# Tuning a minibinder against a Hymenobacter protein

The target is a phospholipase/carboxylesterase/thioesterase domain-containing protein from Hymenobacter, or possibly one domain of it.

Target sequence: MLPYTFVTPRTAHYYSLGEQGPGIQHLWVCLHGHDQPVAALAAQLVNLDTPERLLILPEALSRHARPETSDRSFDALGVWFAPHSVDEDLADVTAYLDGLTDAIRAHCPAGTPVTVLGYGHGAAAAVGWLAENHLVFERLILYAAVLPPEIDRRALFAALPARPIVVVATTTDGRALVQDLLDAGQTARLSYADEGPLTLAALGAGGEASGRRGR

The starting binder is a helical protein of 73 residues: MRLRYDGDGDTEPDELIAVLLKAVNDGASMSEVKRLANAVEDALERSDFSIEQRRRYFVILFEAFDEAERRQR

Computed backbone of the complex, before any changes:
């Protein structure tokens, strides 16, 4: 059996907390975890939903329902990439998120800073996406990040734009990620979060809440 | 286990590390330890340290956090 590939268009799904428009001062693109419903990530971000902040929650291109015999929910579960097709899957994710982010930014004030947050495997998708250097993000947040060994994270970290990177640690796992980011020449730090919905401070983004803007 | 830090006190991160280590040694809650660790990281972000200097601070912060977690169990 011989393997082949073919690139085809696909309808993607995304959700928002807040509404795009001229009053937006912060744009956040938030990538869910492996098999995580977008609503579950949105629940962790409720404290960030303010009039000046627009959060976009893209759903991964690969979607499935839970088997009927194993659960009573039909919520879509998303997967960013498969282990044996990481390069193709991340290329598709990059094209998707580039196009989506461009479309959203066109309805926000020029120069609106973009924060990217990746949860779990969404952190790996975020790194793969942003390492193509098509978007100059303001800040990258890696929350409970899982970068599986199929991903050459040293190469991706070296390719990232030189912007602040925050690793949100719930255990000691964040140490290795920060060290690898620093080895790649990135400005990286840890932030420690408590249980419950996330705050700007816990995400290393406390400056968005505390200062007068434009001064 | 009792944490020590020999880099006393001519930079803001060094001062905040001393506060963090004292809090851990005194049995502070994990919430307090997290807040203090974030304060150290905020000060490091305001500073223009080399990669090597940042790694040294990370070792100290991780040892403090690990000790605090151990004491909560």
């Amino acid at each position: 059996m011989l393997p082949y590939t073919f690139v085809t268009p696909r309808t993607a799904h995304y959700y928002s907390l807040g509404e795009q428009g001229p009053g937006i001062q912060h744009l956040w693109v938030c990538l869910h975890g492996h098999d995580q419903p977008v609503a579950a990530l949105a629940a962790q971000l409720v404290n960030l939903d303010t009039p000046e902040r627009l959060l976009i929650l893209p759903e991964a291109l690969s979607r499935h329902a839970r088997p009927e015999t194993s659960d009573r929910s039909f919520d879509a579960l998303g997967v960013w990439f498969a282990p044996h097709s990481v390069d193709e899957d991340l290329a598709d994710v990059t094209a998707y998120l580039d196009g989506l982010t461009d479309a959203i930014r066109a309805h926000c004030p020029a120069g609106t800073p973009v924060t990217v947050l990746g949860y779990g495997h969404g952190a790996a998708a975020a790194v793969g996406w942003l390492a193509e250097n098509h978007l100059v993000f303001e800040r990258l947040i890696l929350y409970a990040a899982v970068l599986p060994p199929e991903i050459d994270r040293r190469a991706l970290f070296a390719a990232l734009p030189a912007r602040p990177i925050v690793v949100v640690a719930t255990t000691t796992d964040g140490r290795a990620l920060v060290q690898d980011l620093l080895d790649a020449g990135q400005t990286a730090r840890l932030s420690y979060a408590d249980e419950g919905p996330l705050t700007l401070a816990a995400l290393g983004a406390g400056g968005e809440a505390s200062g007068r803007r434009g001064r | 286990m009792r944490l020590r830090y020999d880099g006393d006190g001519d930079t803001e991160p060094d001062e905040l590390i001393a506060v963090l280590l004292k809090a851990v040694n005194d049995g502070a809650s994990m919430s307090e330890v997290k807040r203090l660790a974030n304060a150290v990281e905020d000060a490091l972000e305001r500073s223009d340290f080399s990669i090597e200097q940042r790694r040294r601070y990370f070792v100290i912060l991780f040892e403090a956090f690990d000790e605090a977690e151990r004491r909560q169990r």

The site on the target spans a helix (R175, V178, Q179, L182, D183), a loop (G185 to T187) and a strand (A188 to Y192). All structures and binding effects here are computed, and none has been tested in the laboratory. Each mutation is made on the binder that is the running best, initially the starting design.

## Trial 1

Q: True or false: with E45K, the binder no longer binds as well as the running best.

A: True, it is predicted to bind less well. The mutation reverses a charge on binder helix 2, but neither version docks reliably, so contacts cannot explain the loss.

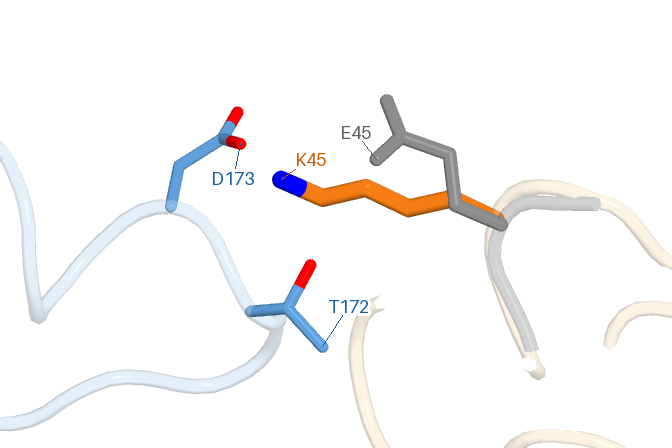
E45K near target T172 and D173 (blue), with the old side chain gray, the new one orange and the old binder overlaid on the new pose. The close-ups each come from a single predicted structure, whose polar contacts are dashed; the text follows the consensus of the predictions, so the two can differ.

## Trial 2

Q: I51T would impair recognition of the target. True?

A: Not true; predicted recognition stays about steady. A smaller, polar side chain on binder helix 3 leaves the binding mode as uncertain as before, and I51 stays.

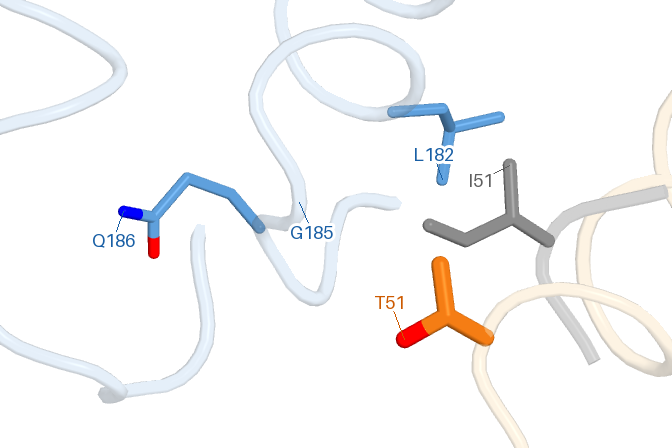
I51T with target L182, G185 and Q186.

## Trial 3

Q: Does R54F improve, impair or maintain binding?

A: It is expected to impair binding. An aromatic ring replaces a positive charge on binder helix 3, with no trustworthy contacts to show why that hurts. R54 stays.

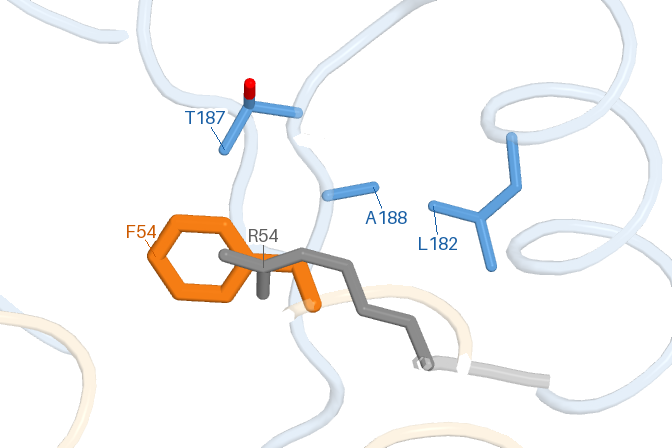
R54F with target L182, T187 and A188.

## Trial 4

Q: Relative to the running best, is the S31T variant a tighter or a looser binder?

A: Neither; modeled affinity is about the same. An extra methyl group on binder helix 2 does not settle the binder's placement and is not kept.

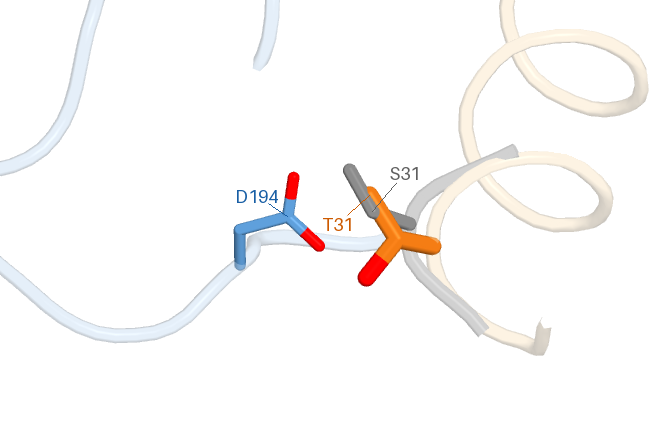
S31T with target D194.

## Trial 5

Q: True or false: with F62E, the binder no longer binds as well as the running best.

A: False; it is predicted to bind about as well. Trading a ring for a carboxylate on binder helix 3 leaves the docking unresolved, and the mutation is set aside.

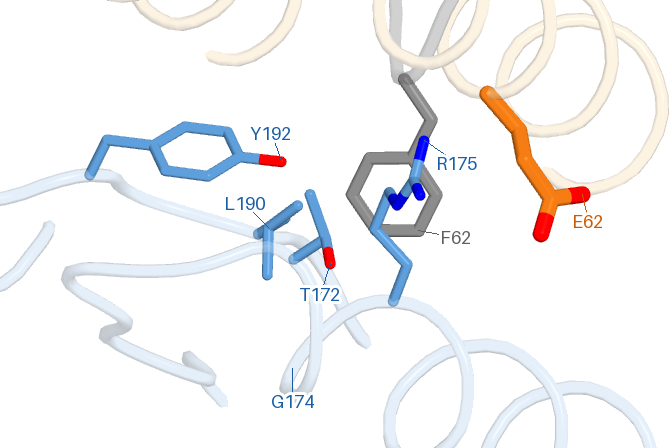
F62E with target T172, G174, R175, L190 and Y192.

## Trial 6

Q: F65K would impair recognition of the target. True?

A: True, modeled recognition is impaired. Lysine removes a hydrophobic face from binder helix 3, though without a dependable pose for either version the cause is unclear. F65 stays.

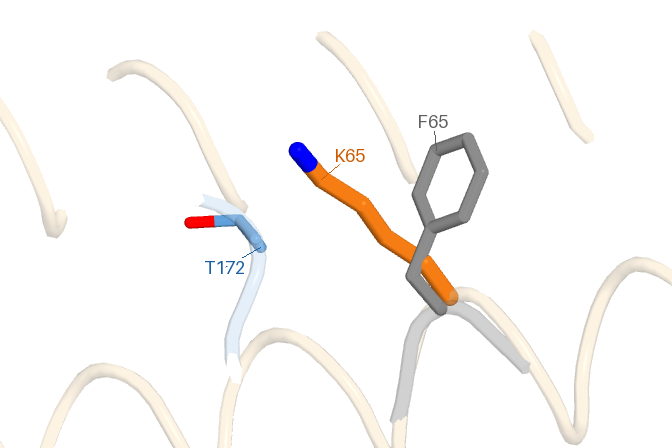
F65K near target T172, with the old binder overlaid on the new pose.

## Trial 7

Q: Does R54E improve, impair or maintain binding?

A: It is predicted to impair binding, so the starting design remains the running best. The docking is still too uncertain to interpret, but losses with both glutamate and phenylalanine suggest that arginine itself is useful here.

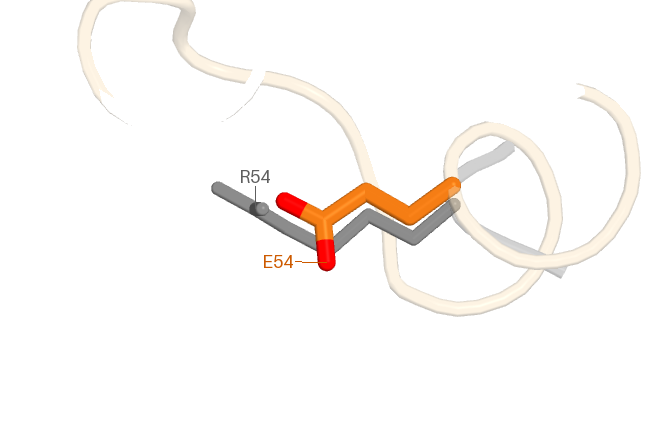
R54E, with the old binder overlaid on the new pose.

## Trial 8

Q: Relative to the running best, is the F62N variant a tighter or a looser binder?

A: Far tighter, by prediction, and it becomes the running best. The binder now takes a defined pose, in which the backbone of N62 hydrogen-bonds to target R175. A backbone bond does not explain the side-chain preference. Since glutamate gave no gain, removing the ring seems insufficient; a small, neutral, polar residue may fit best beside the target helix.

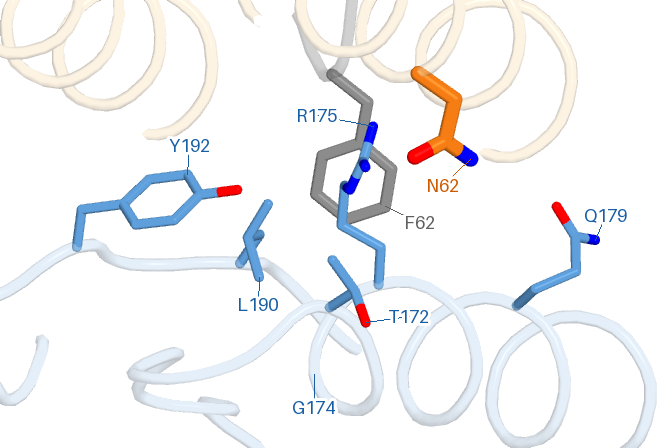
F62N with target T172, G174, R175, Q179, L190 and Y192.

## Trial 9

Q: True or false: with L44M, the binder no longer binds as well as the running best.

A: False; computed binding is about equal. Neither hydrophobic residue on binder helix 2 touches the target consistently. Neighboring E45 gains packing against target R189 without a clear benefit, so L44 stays.

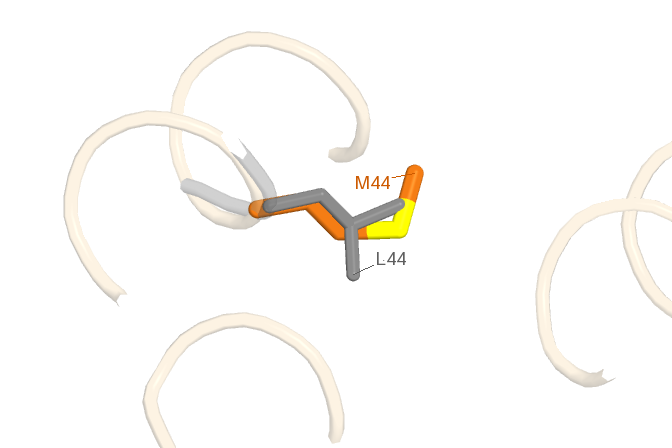
L44M on the binder.

## Trial 10

Q: D42E would impair recognition of the target. True?

A: True, predicted recognition is greatly impaired. D42 on binder helix 2 forms a salt bridge with target R189, whereas E42 only grazes target R189 and A201. The charge is unchanged, so the extra methylene probably carries the carboxylate out of position. D42 stays.

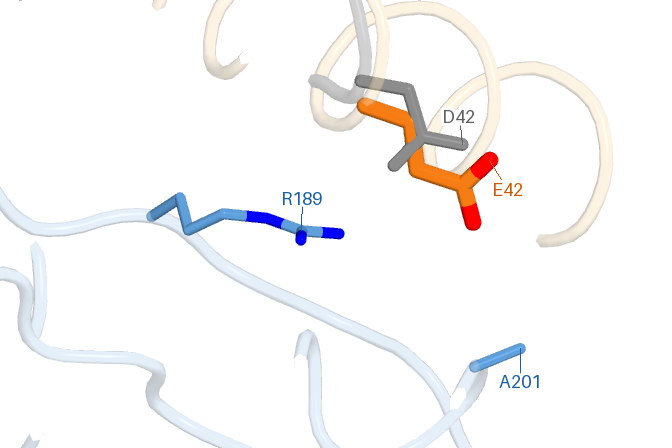
D42E with target R189 and A201.

## Trial 11

Q: Does E45D improve, impair or maintain binding?

A: It is expected to improve binding, making E45D/F62N the running best. Both acids form a salt bridge with target R189, and the shorter one may hold it with less loss of flexibility. Target L190 also exchanges its contact with binder F58 for one with F65, so the gain may involve a shift in packing.

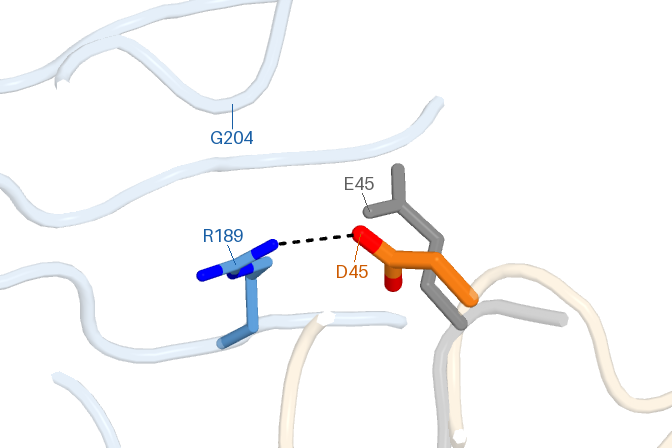
E45D with target R189 and G204.

## Trial 12

Q: Relative to the running best, is the K34R variant a tighter or a looser binder?

A: Neither; predicted affinity roughly matches. Both side chains reach from binder helix 2 to lie against target Y192, suggesting that either long, basic residue suits the ring. Binder F58 regains contact with target L190, but K34 stays.

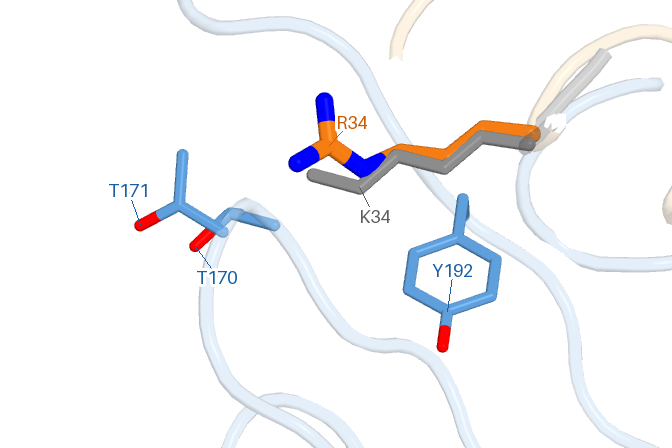
K34R with target T170, T171 and Y192.

## Trial 13

Q: True or false: with E41I, the binder no longer binds as well as the running best.

A: True, it is predicted to bind far less well. E41 on binder helix 2 rests against target R189 and hydrogen-bonds to the backbone of target L190. With isoleucine, the binder has no reliable pose. This branched side chain cannot make the bond and may also fit poorly against the strand. E41 stays.

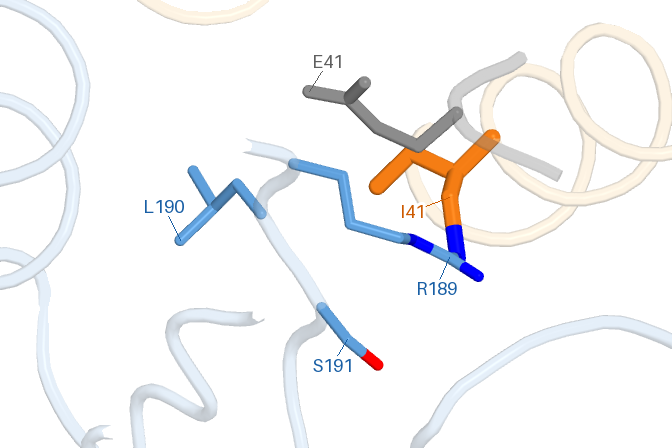
E41I with target R189, L190 and S191.

## Trial 14

Q: I51D would impair recognition of the target. True?

A: True, modeled recognition falls sharply, and I51 stays. Isoleucine nestles against G185 in the target loop, while aspartate merely brushes T187. Binder E41 also loses its bond to target L190, and binder R54 and F65 lose their packing against T187 and L190, respectively. Threonine was tolerated earlier, albeit in a poorly docked design, so charge may be the main problem.

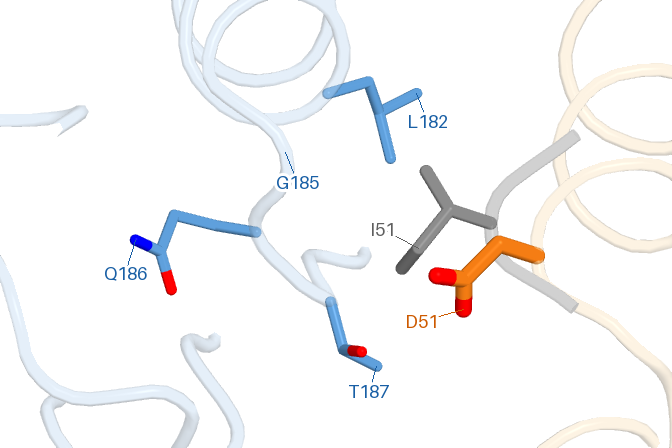
I51D with target L182, G185, Q186 and T187.

## Trial 15

Q: Does R46Q improve, impair or maintain binding?

A: It is expected to roughly maintain binding. Neither residue at this helix 2 position makes lasting contact with the target, which may be why losing the charge matters little. R46 stays.

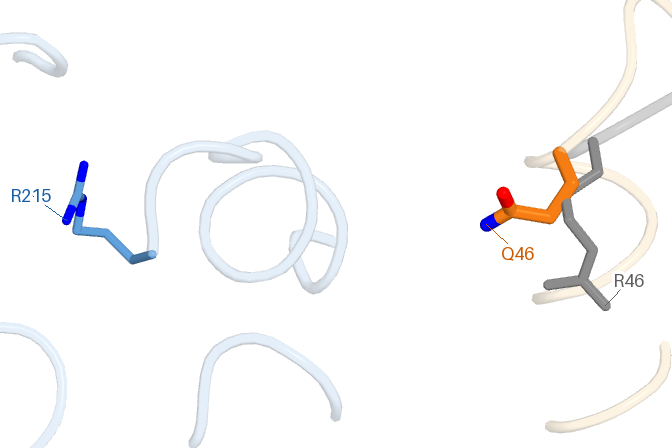
R46Q with target R215.

## Trial 16

Q: Relative to the running best, is the A37I variant a tighter or a looser binder?

A: Tighter, as modeled, and the mutation joins the running best. A37 on binder helix 2 has no consistent target contact, but I37 reaches target Y192. The added hydrophobic surface against that ring plausibly outweighs the contact lost between binder F65 and target L190.

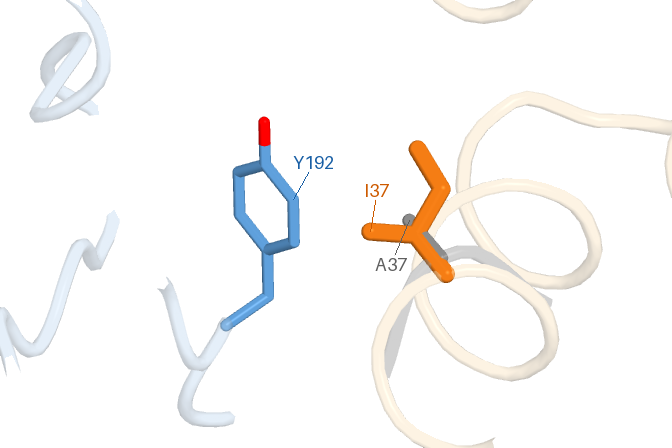
A37I with target Y192.

## Trial 17

Q: True or false: with P13A, the binder no longer binds as well as the running best.

A: False; it is predicted to bind about as well. Position 13 on binder helix 1 does not steadily engage the target in either form. Binder F58 picks up contact with target L190 to no clear advantage, and P13 stays.

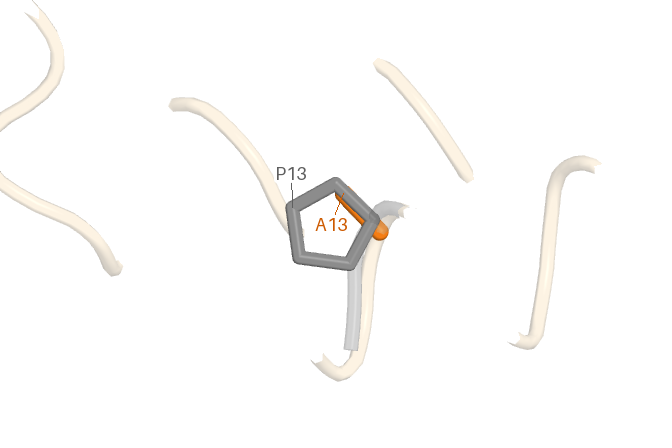
P13A on the binder.

## Trial 18

Q: E41M would impair recognition of the target. True?

A: Not true; computed recognition stays about steady, and E41 is retained. Methionine gives up the hydrogen bond to target L190 but lies against both R189 and L190. Elsewhere, binder F58 gains packing with L190, N62 gains a hydrogen bond to target R175, and R55 loses its bond to the backbone of target L182. The contrast with isoleucine suggests that a long, flexible shape matters more here than charge.

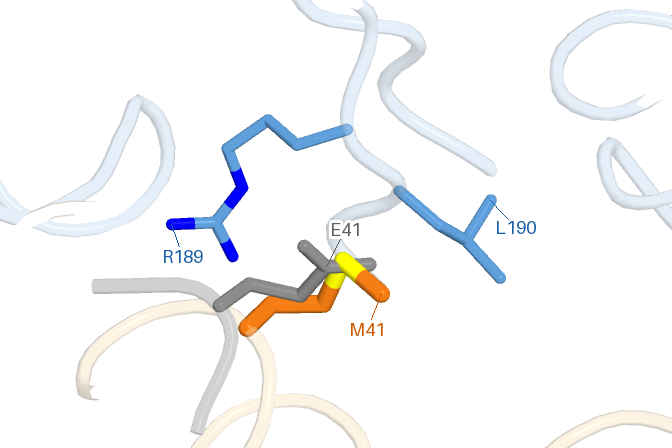
E41M with target R189 and L190.

## What the target wants from a binder

The overall best design is A37I/E45D/F62N, which has a confidently modeled interface and is predicted to bind far better than the start.

Its sequence: MRLRYDGDGDTEPDELIAVLLKAVNDGASMSEVKRLINAVEDALDRSDFSIEQRRRYFVILNEAFDEAERRQR

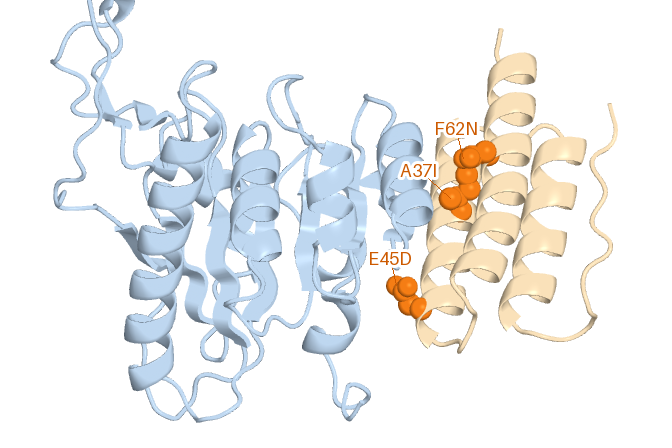
The whole final complex, with the target pale blue, the binder pale orange and the mutated side chains as orange spheres.

Along the target strand, the predictions favor short acids at binder positions 42 and 45 to pair with R189, and a long, flexible residue at 41, either glutamate or methionine. Target Y192 is served by hydrophobic I37, a long basic residue at 34, and N38, which hydrogen-bonds to its backbone.

Across the target loop and helix, they favor hydrophobic I51 against G185 and Q186, R54 against T187, small, neutral N62 beside R175, and aromatic F65 against R175 and Y192. In the final model, binder F58 also covers target R175, V178, Q179 and L182, while binder R55 and D66 form salt bridges with target D183 and R175, respectively. No trial varies N38, R55, F58 or D66, so their value is inferred from contacts alone.

The predictions weigh most heavily against glutamate at 42, isoleucine at 41 and aspartate at 51. In the starting design, they also disfavor lysine at 45 or 65, and phenylalanine or glutamate at 54.